A phenylalanine juts from the long first helix of YbaB, a DNA-binding protein from Micromonospora, offering a rare aromatic ring in a site rich in leucine, methionine and glutamine. Facing it is an 88-residue minibinder. Every structure and binding outcome described here is a computer prediction, and none has been measured in the lab.

The target sequence: MDNSQELDRALRMSQELQRKAEAFQSRLSEVTGQGSDDSGLVQVSVGLSGGLSDVYVDPRAMRLASQDLADAFKHAHQAATQDMQNRLMEAQREAFGDDLLSGMLDGSRSPDELLGDMRRTTEAGLDASLDEIERLRRRLS

The starting binder: SSPALRFARSFFSFLYRIVETFRDYVLERFADVLDESERREADAERRSARGRLRRALADGDADALFRVFRDMFEFFQRFARRLKRRHR

The binder's first helix lays a row of hydrophobic side chains against target residues such as Phe24, Leu88 and Phe96. Its third helix follows the target from Leu7 to Leu28. Each candidate edits the working design, meaning the best binder so far, and is compared with it.

What does Phe11Leu + Phe30Tyr do? It ranks worse. Binder Phe11 originally lies against target Phe24, Gln92 and Phe96, and binder Phe30 against target Asn3, Glu6 and Leu7. The candidate cannot be placed reliably on the target, so there are no new contacts to show which edit is responsible.

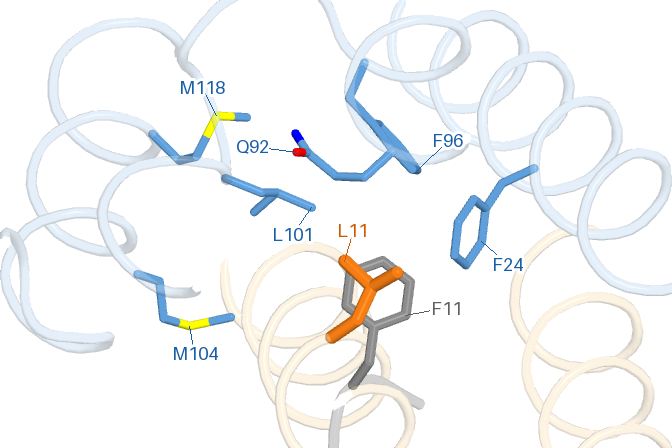
Phe11Leu near target Phe24, Gln92 and Phe96, with the old side chain gray, the new one orange and target residues blue. Each close-up shows one of several predicted models, with close polar atoms joined by dashes; the text goes by what most predictions agree on, which may be fewer bonds.

How does Phe14Leu fare? It ranks about the same, and the starting binder stays. The pose shifts, and the leucine meets target Leu114 where the ring met Met118, apparently trading one greasy contact for a comparable one.

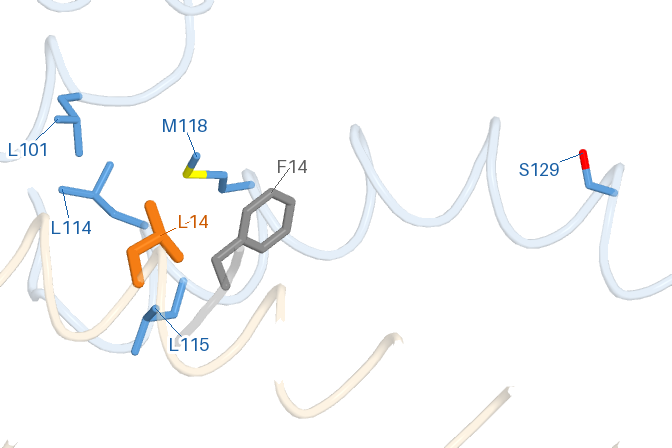
Phe14Leu with target Leu114, Leu115 and Met118.

What about Ile18Lys + Arg29Gln? This pair comes out behind in the prediction, with no trustworthy pose. Binder Ile18 had rested on target Leu101, and binder Arg29 had formed a salt bridge with target Glu6. Putting a charge in a hydrophobic spot could be costly, as could removing the ion pair.

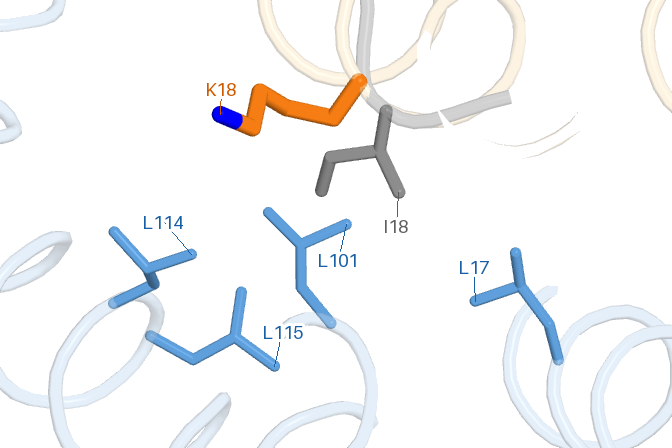
Ile18Lys laid onto the earlier pose, with target Leu17, Leu101 and Leu114.

What happens with Phe14Arg? The modelled interface improves, and this becomes the working design. In a shifted pose, the side chain leaves target Met118 for Leu105 and Gly107, while binder Ile18 picks up target Met104. Arginine may suit this spot, where a target helix ends, because its long stem can lie along a leucine while its tip approaches exposed backbone carbonyls.

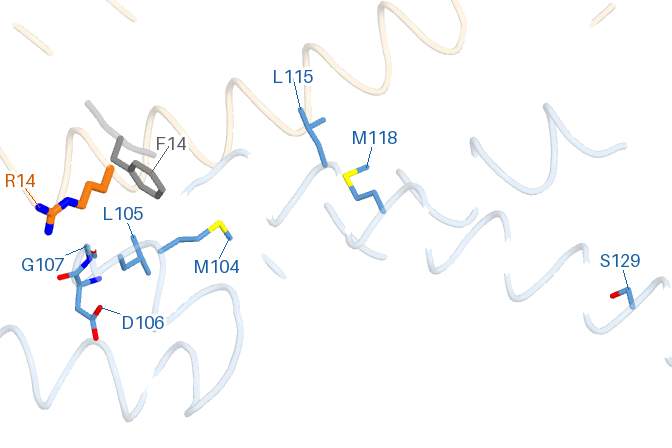
Phe14Arg with target Leu105, Asp106, Gly107 and Met118.

Where does Ala4Phe + Glu28Arg land? It ranks better, and both edits are carried forward. Binder Ala4 only grazed the target, whereas the phenylalanine settles against target Leu48, and binder Pro3 and Phe7 gain target Met84 and Phe24, respectively. Binder position 28 has no lasting contact before or after. The added hydrophobic bulk is thus the likelier cause, though neither edit is tested alone.

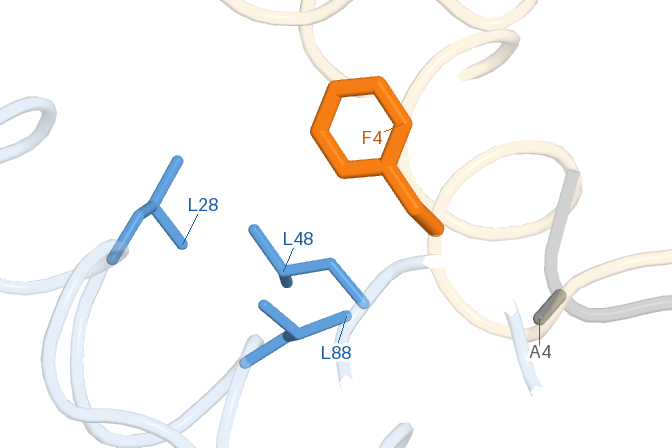
Ala4Phe with target Leu28, Leu48 and Leu88, the old binder laid onto the new pose.

Does Pro3Ile + Tyr25Phe change the picture? The prediction stays about level, so neither edit is kept. Isoleucine touches the same target residues as proline: Gly50, Thr81 and Met84. Without its hydroxyl, the ring at binder position 25 loses a hydrogen bond to target Glu6 and moves from target Leu115 and Met118 to lie against Glu6 and Ala10. That bond seems dispensable.

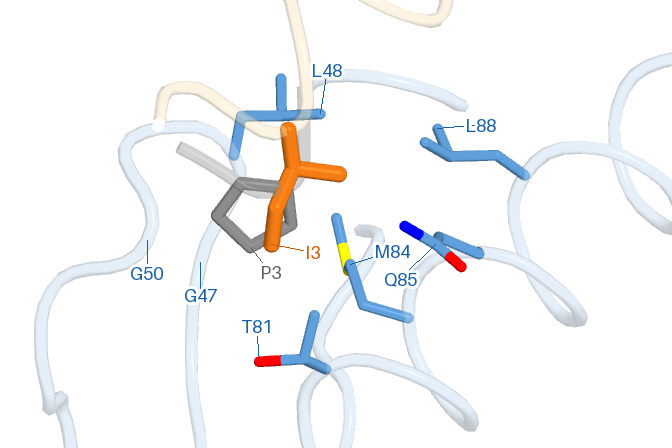
Pro3Ile with target Gly50, Thr81 and Met84.

And Phe7His + Phe73Leu? The rank is essentially unchanged, and the working design stands. Histidine gives up target Phe24 but retains Leu88 and Met89 and forms a hydrogen bond with Gln92, which may compensate. The leucine preserves the old ring's contacts with target Leu17 and Gln18 and adds Ser14.

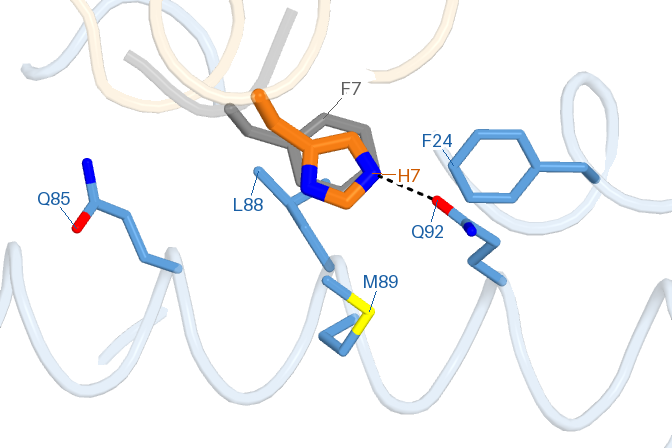
Phe7His with target Phe24, Leu88, Met89 and Gln92.

What comes of Phe11Ile + Leu83Ile? The result is a poorer predicted binder. Binder position 11 still reaches target Phe24 and Gln92 but lets go of Phe96 and Leu105, while position 83 sits more firmly against target Leu7. The shorter, branched side chain at 11 plausibly loses more than the other edit gains.

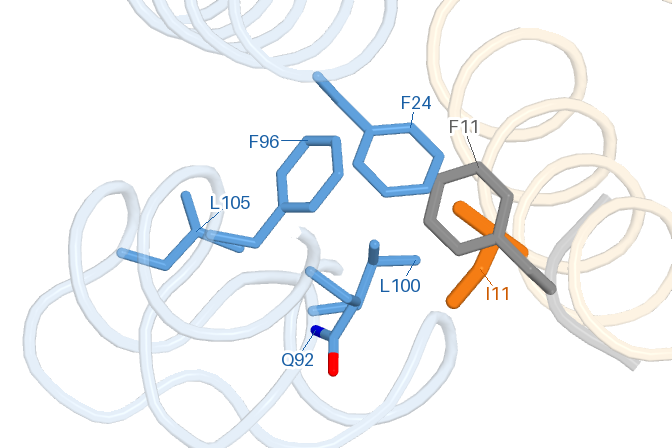
Phe11Ile with target Phe24, Gln92, Phe96 and Leu105.

How does Phe7Ser compare? The modelled interface deteriorates. The ring had spanned target Phe24, Leu88, Met89 and Gln92, and serine merely brushes Gln85. As a lone edit, it ties the loss to binder position 7, probably because a small polar group cannot cover the hydrophobic surface that phenylalanine, or even histidine, does.

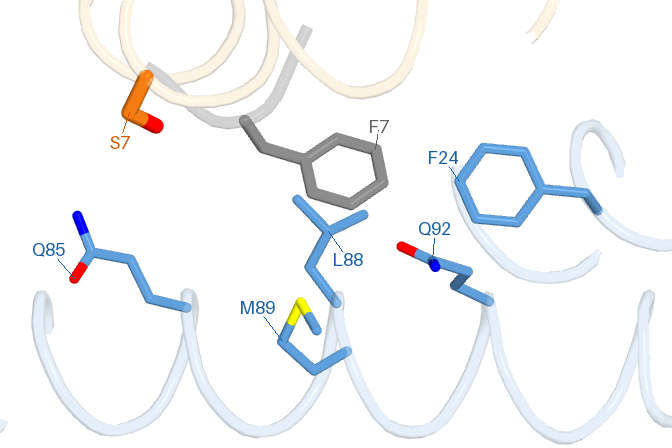
Phe7Ser with target Phe24, Gln85, Leu88 and Met89.

What is the effect of Tyr25Thr + Arg29His? The candidate roughly ties with the working design and is set aside. Threonine touches target Glu6 but lacks tyrosine's hydrogen bond to it and its reach to Leu115 and Met118. Histidine exchanges a salt bridge to target Glu6 and a hydrogen bond to Asn3 for close contact with Asn3 and Leu7. Gains elsewhere, such as binder Thr21 meeting target Leu114, may offset the losses.

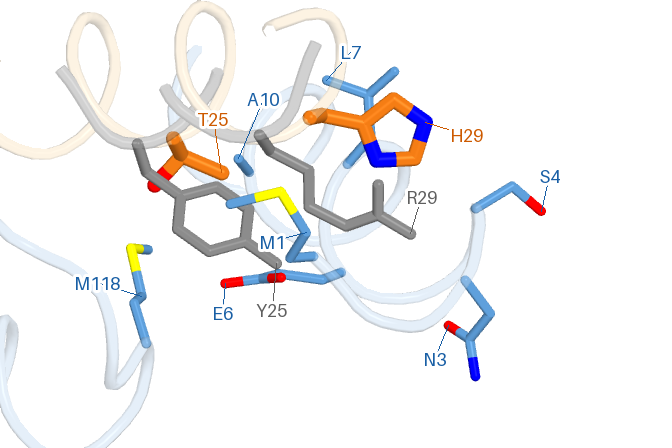
Tyr25Thr + Arg29His with target Asn3, Glu6, Leu7 and Met118, the old binder laid onto the new pose.

How about Arg14Glu + Phe76Met? These edits are expected to hurt. Binder Arg14 had donated a hydrogen bond to the backbone of target Leu105 and lain alongside Asp106 and Gly107. Glutamate cannot donate that bond, may be repelled by the aspartate, and hardly reaches Leu105. Methionine, meanwhile, only skims target Ser14, where the ring covered both Ala10 and Ser14. Either loss could matter.

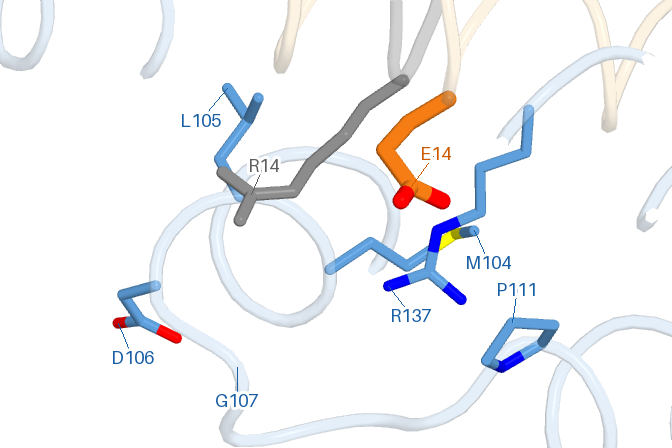
Arg14Glu with target Leu105, Asp106 and Gly107.

Does Phe66Trp + Phe73Leu move the prediction? Hardly at all, so the working design is retained. The larger tryptophan adds target Ala21 to the existing contacts with Phe24, Gln25 and Leu28, and the leucine swaps target Leu17 for Ser14 while holding Gln18. This stretch of target helix appears to accept hydrophobic side chains of different sizes.

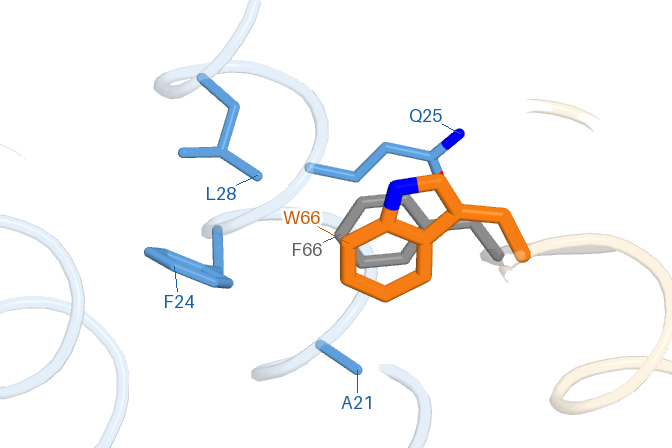
Phe66Trp with target Ala21, Phe24, Gln25 and Leu28.

What does Ala8Val + Phe11Leu bring? It comes out ahead in the prediction and becomes the working design. Valine reaches target Leu48, where alanine had no stable contact. Leucine keeps target Leu105 but gives up Phe24, Gln92 and Phe96. Nearby, binder Phe4 spreads onto target Gly50, Thr81 and Met84, taking over the latter two from binder Pro3.

A snugger fit around target Leu48 may explain the gain. Phe11Leu ranked worse earlier alongside Phe30Tyr, but both the companion edit and the background differ, so its own contribution remains unclear.

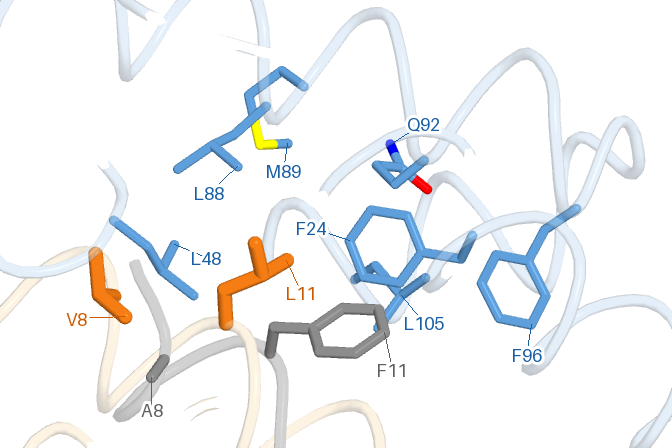
Ala8Val + Phe11Leu with target Phe24, Leu48, Phe96 and Leu105.

How does Phe76Tyr + His87Ser turn out? It ranks far worse. Binder Phe76 had sat on target Ala10 and Ser14, but tyrosine finds no steady partner, the pose shifts, and binder Val8 and Leu11 lose target Leu48 and Leu105. Binder position 87 makes no lasting contact either way. Suspicion therefore falls on the added hydroxyl, which may be hard to accommodate so close to the target helix.

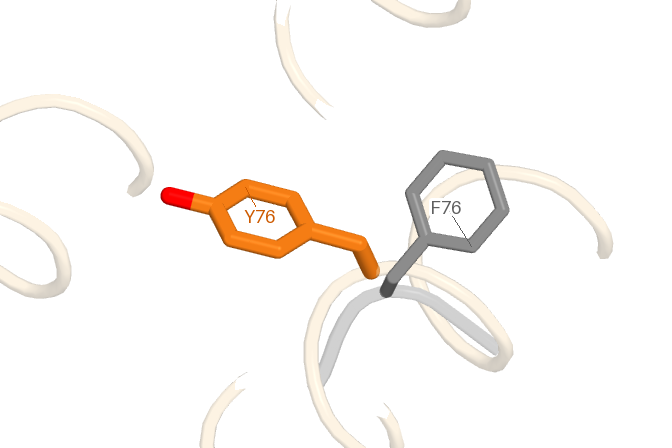
Phe76Tyr, with the old binder laid onto the new pose and no target residue near enough to draw.

What follows from Phe7His + Arg17Glu? The modelled interface deteriorates sharply. Histidine holds target Leu88 and hydrogen-bonds to Gln92, but drops phenylalanine's contacts with Gln85 and Met89. Binder Val8, Phe12 and Leu15 also lose hydrophobic contacts. Binder position 17 only grazes target Pro111 with either charge, so the contacts do not reveal its role.

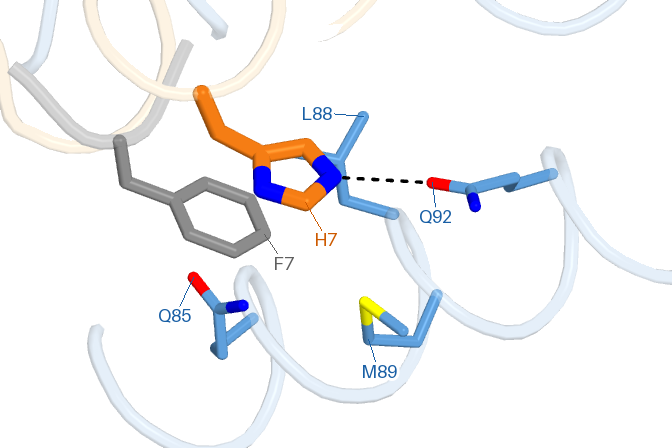
Phe7His with target Gln85, Leu88, Met89 and Gln92.

Where does Phe4Gly + Phe7His stand? It is a much poorer predicted binder. Binder Phe4 had nestled among target Leu48, Gly50, Thr81, Met84, Gln85 and Leu88, a patch that glycine scarcely touches. Glycine may also loosen the binder's helix. Histidine again exchanges target Gln85 and Met89 for a hydrogen bond to Gln92, so both edits may contribute.

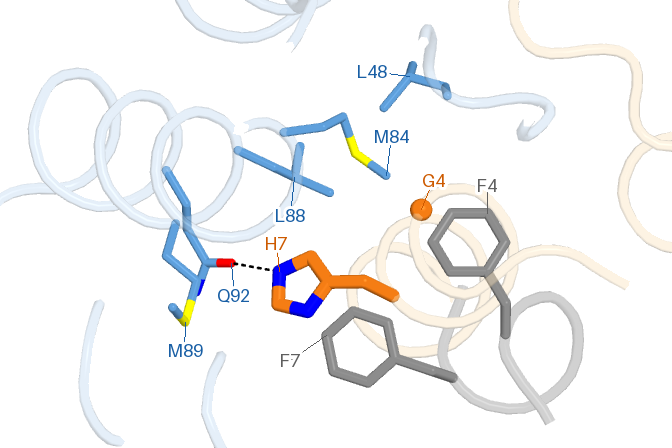
Phe4Gly + Phe7His with target Leu48, Met84, Leu88 and Gln92, the old binder laid onto the new pose.

And what of Phe7His + Thr21Ala? It falls far behind in the prediction. The pose shifts, and histidine has only its bond to target Gln92 in place of the old contacts with Gln85, Leu88 and Met89. Alanine loses threonine's hold on target Leu114 and Leu115. The recurrence of Phe7His in these large drops is suggestive, though it is never tested alone. Perhaps it was tolerated earlier because binder Phe11 was still beside it.

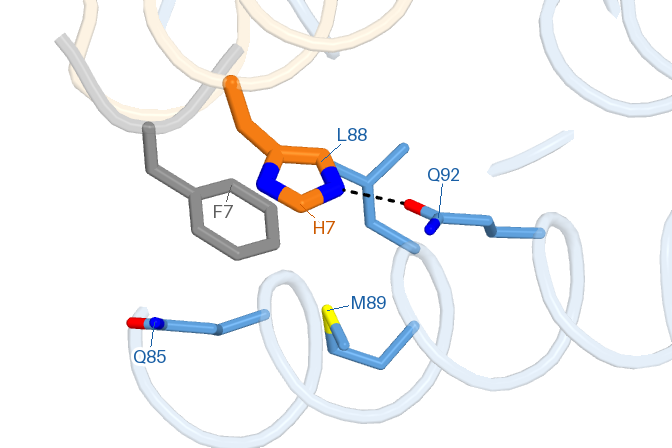
Phe7His among target Gln85, Leu88, Met89 and Gln92.

How does Leu15Ala + Phe73Asn do? The pair is expected to hurt a great deal. Alanine keeps target Phe96 but no longer reaches Leu105. Asparagine stays by target Gln18 and hydrogen-bonds to Ser14, but abandons Leu17 and Ala21. The pose shifts, and binder Arg14 loses its bond to the target backbone. The new polar contact seems a poor exchange for hydrophobic coverage on both helices.

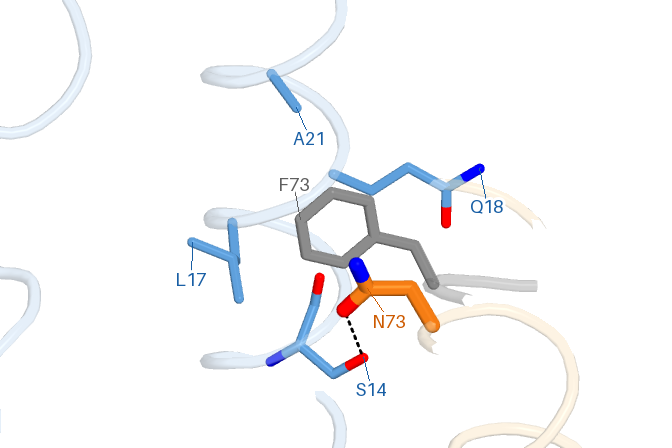
Phe73Asn with target Ser14, Leu17, Gln18 and Ala21.

The best design overall carries Ala4Phe + Ala8Val + Phe11Leu + Phe14Arg + Glu28Arg. It ranks far better than the start, and its interface is predicted with confidence.

Its sequence: SSPFLRFVRSLFSRLYRIVETFRDYVLRRFADVLDESERREADAERRSARGRLRRALADGDADALFRVFRDMFEFFQRFARRLKRRHR

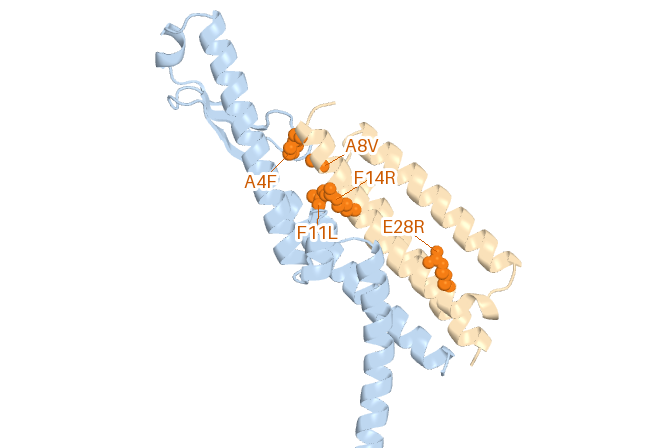
The final complex, with the target pale blue, the binder pale orange and the side chains that differ from the start as orange spheres.

For this target, the predictions favor a broad hydrophobic face on the binder's first helix. Phenylalanine at 4 and valine at 8 gather around target Leu48, phenylalanine at 7 covers target Leu88 and Met89, and binder Leu11, Leu15 and Ile18 converge on target Leu105. At binder position 14 they favor arginine, the one gain traced to a single edit, which bonds to the backbone of that same target leucine.

On the third helix they favor large nonpolar side chains at 66, 73 and 76, with some latitude at the first two and phenylalanine preferred over target Ala10 and Ser14. Binder positions 3, 25 and 29 appear more forgiving. The predictions argue against serine at 7 and, less certainly because the edits came in pairs, against glycine at 4, histidine at 7 in the final design, isoleucine at 11, glutamate at 14, alanine at 15 or 21, lysine at 18, asparagine at 73, and methionine or tyrosine at 76.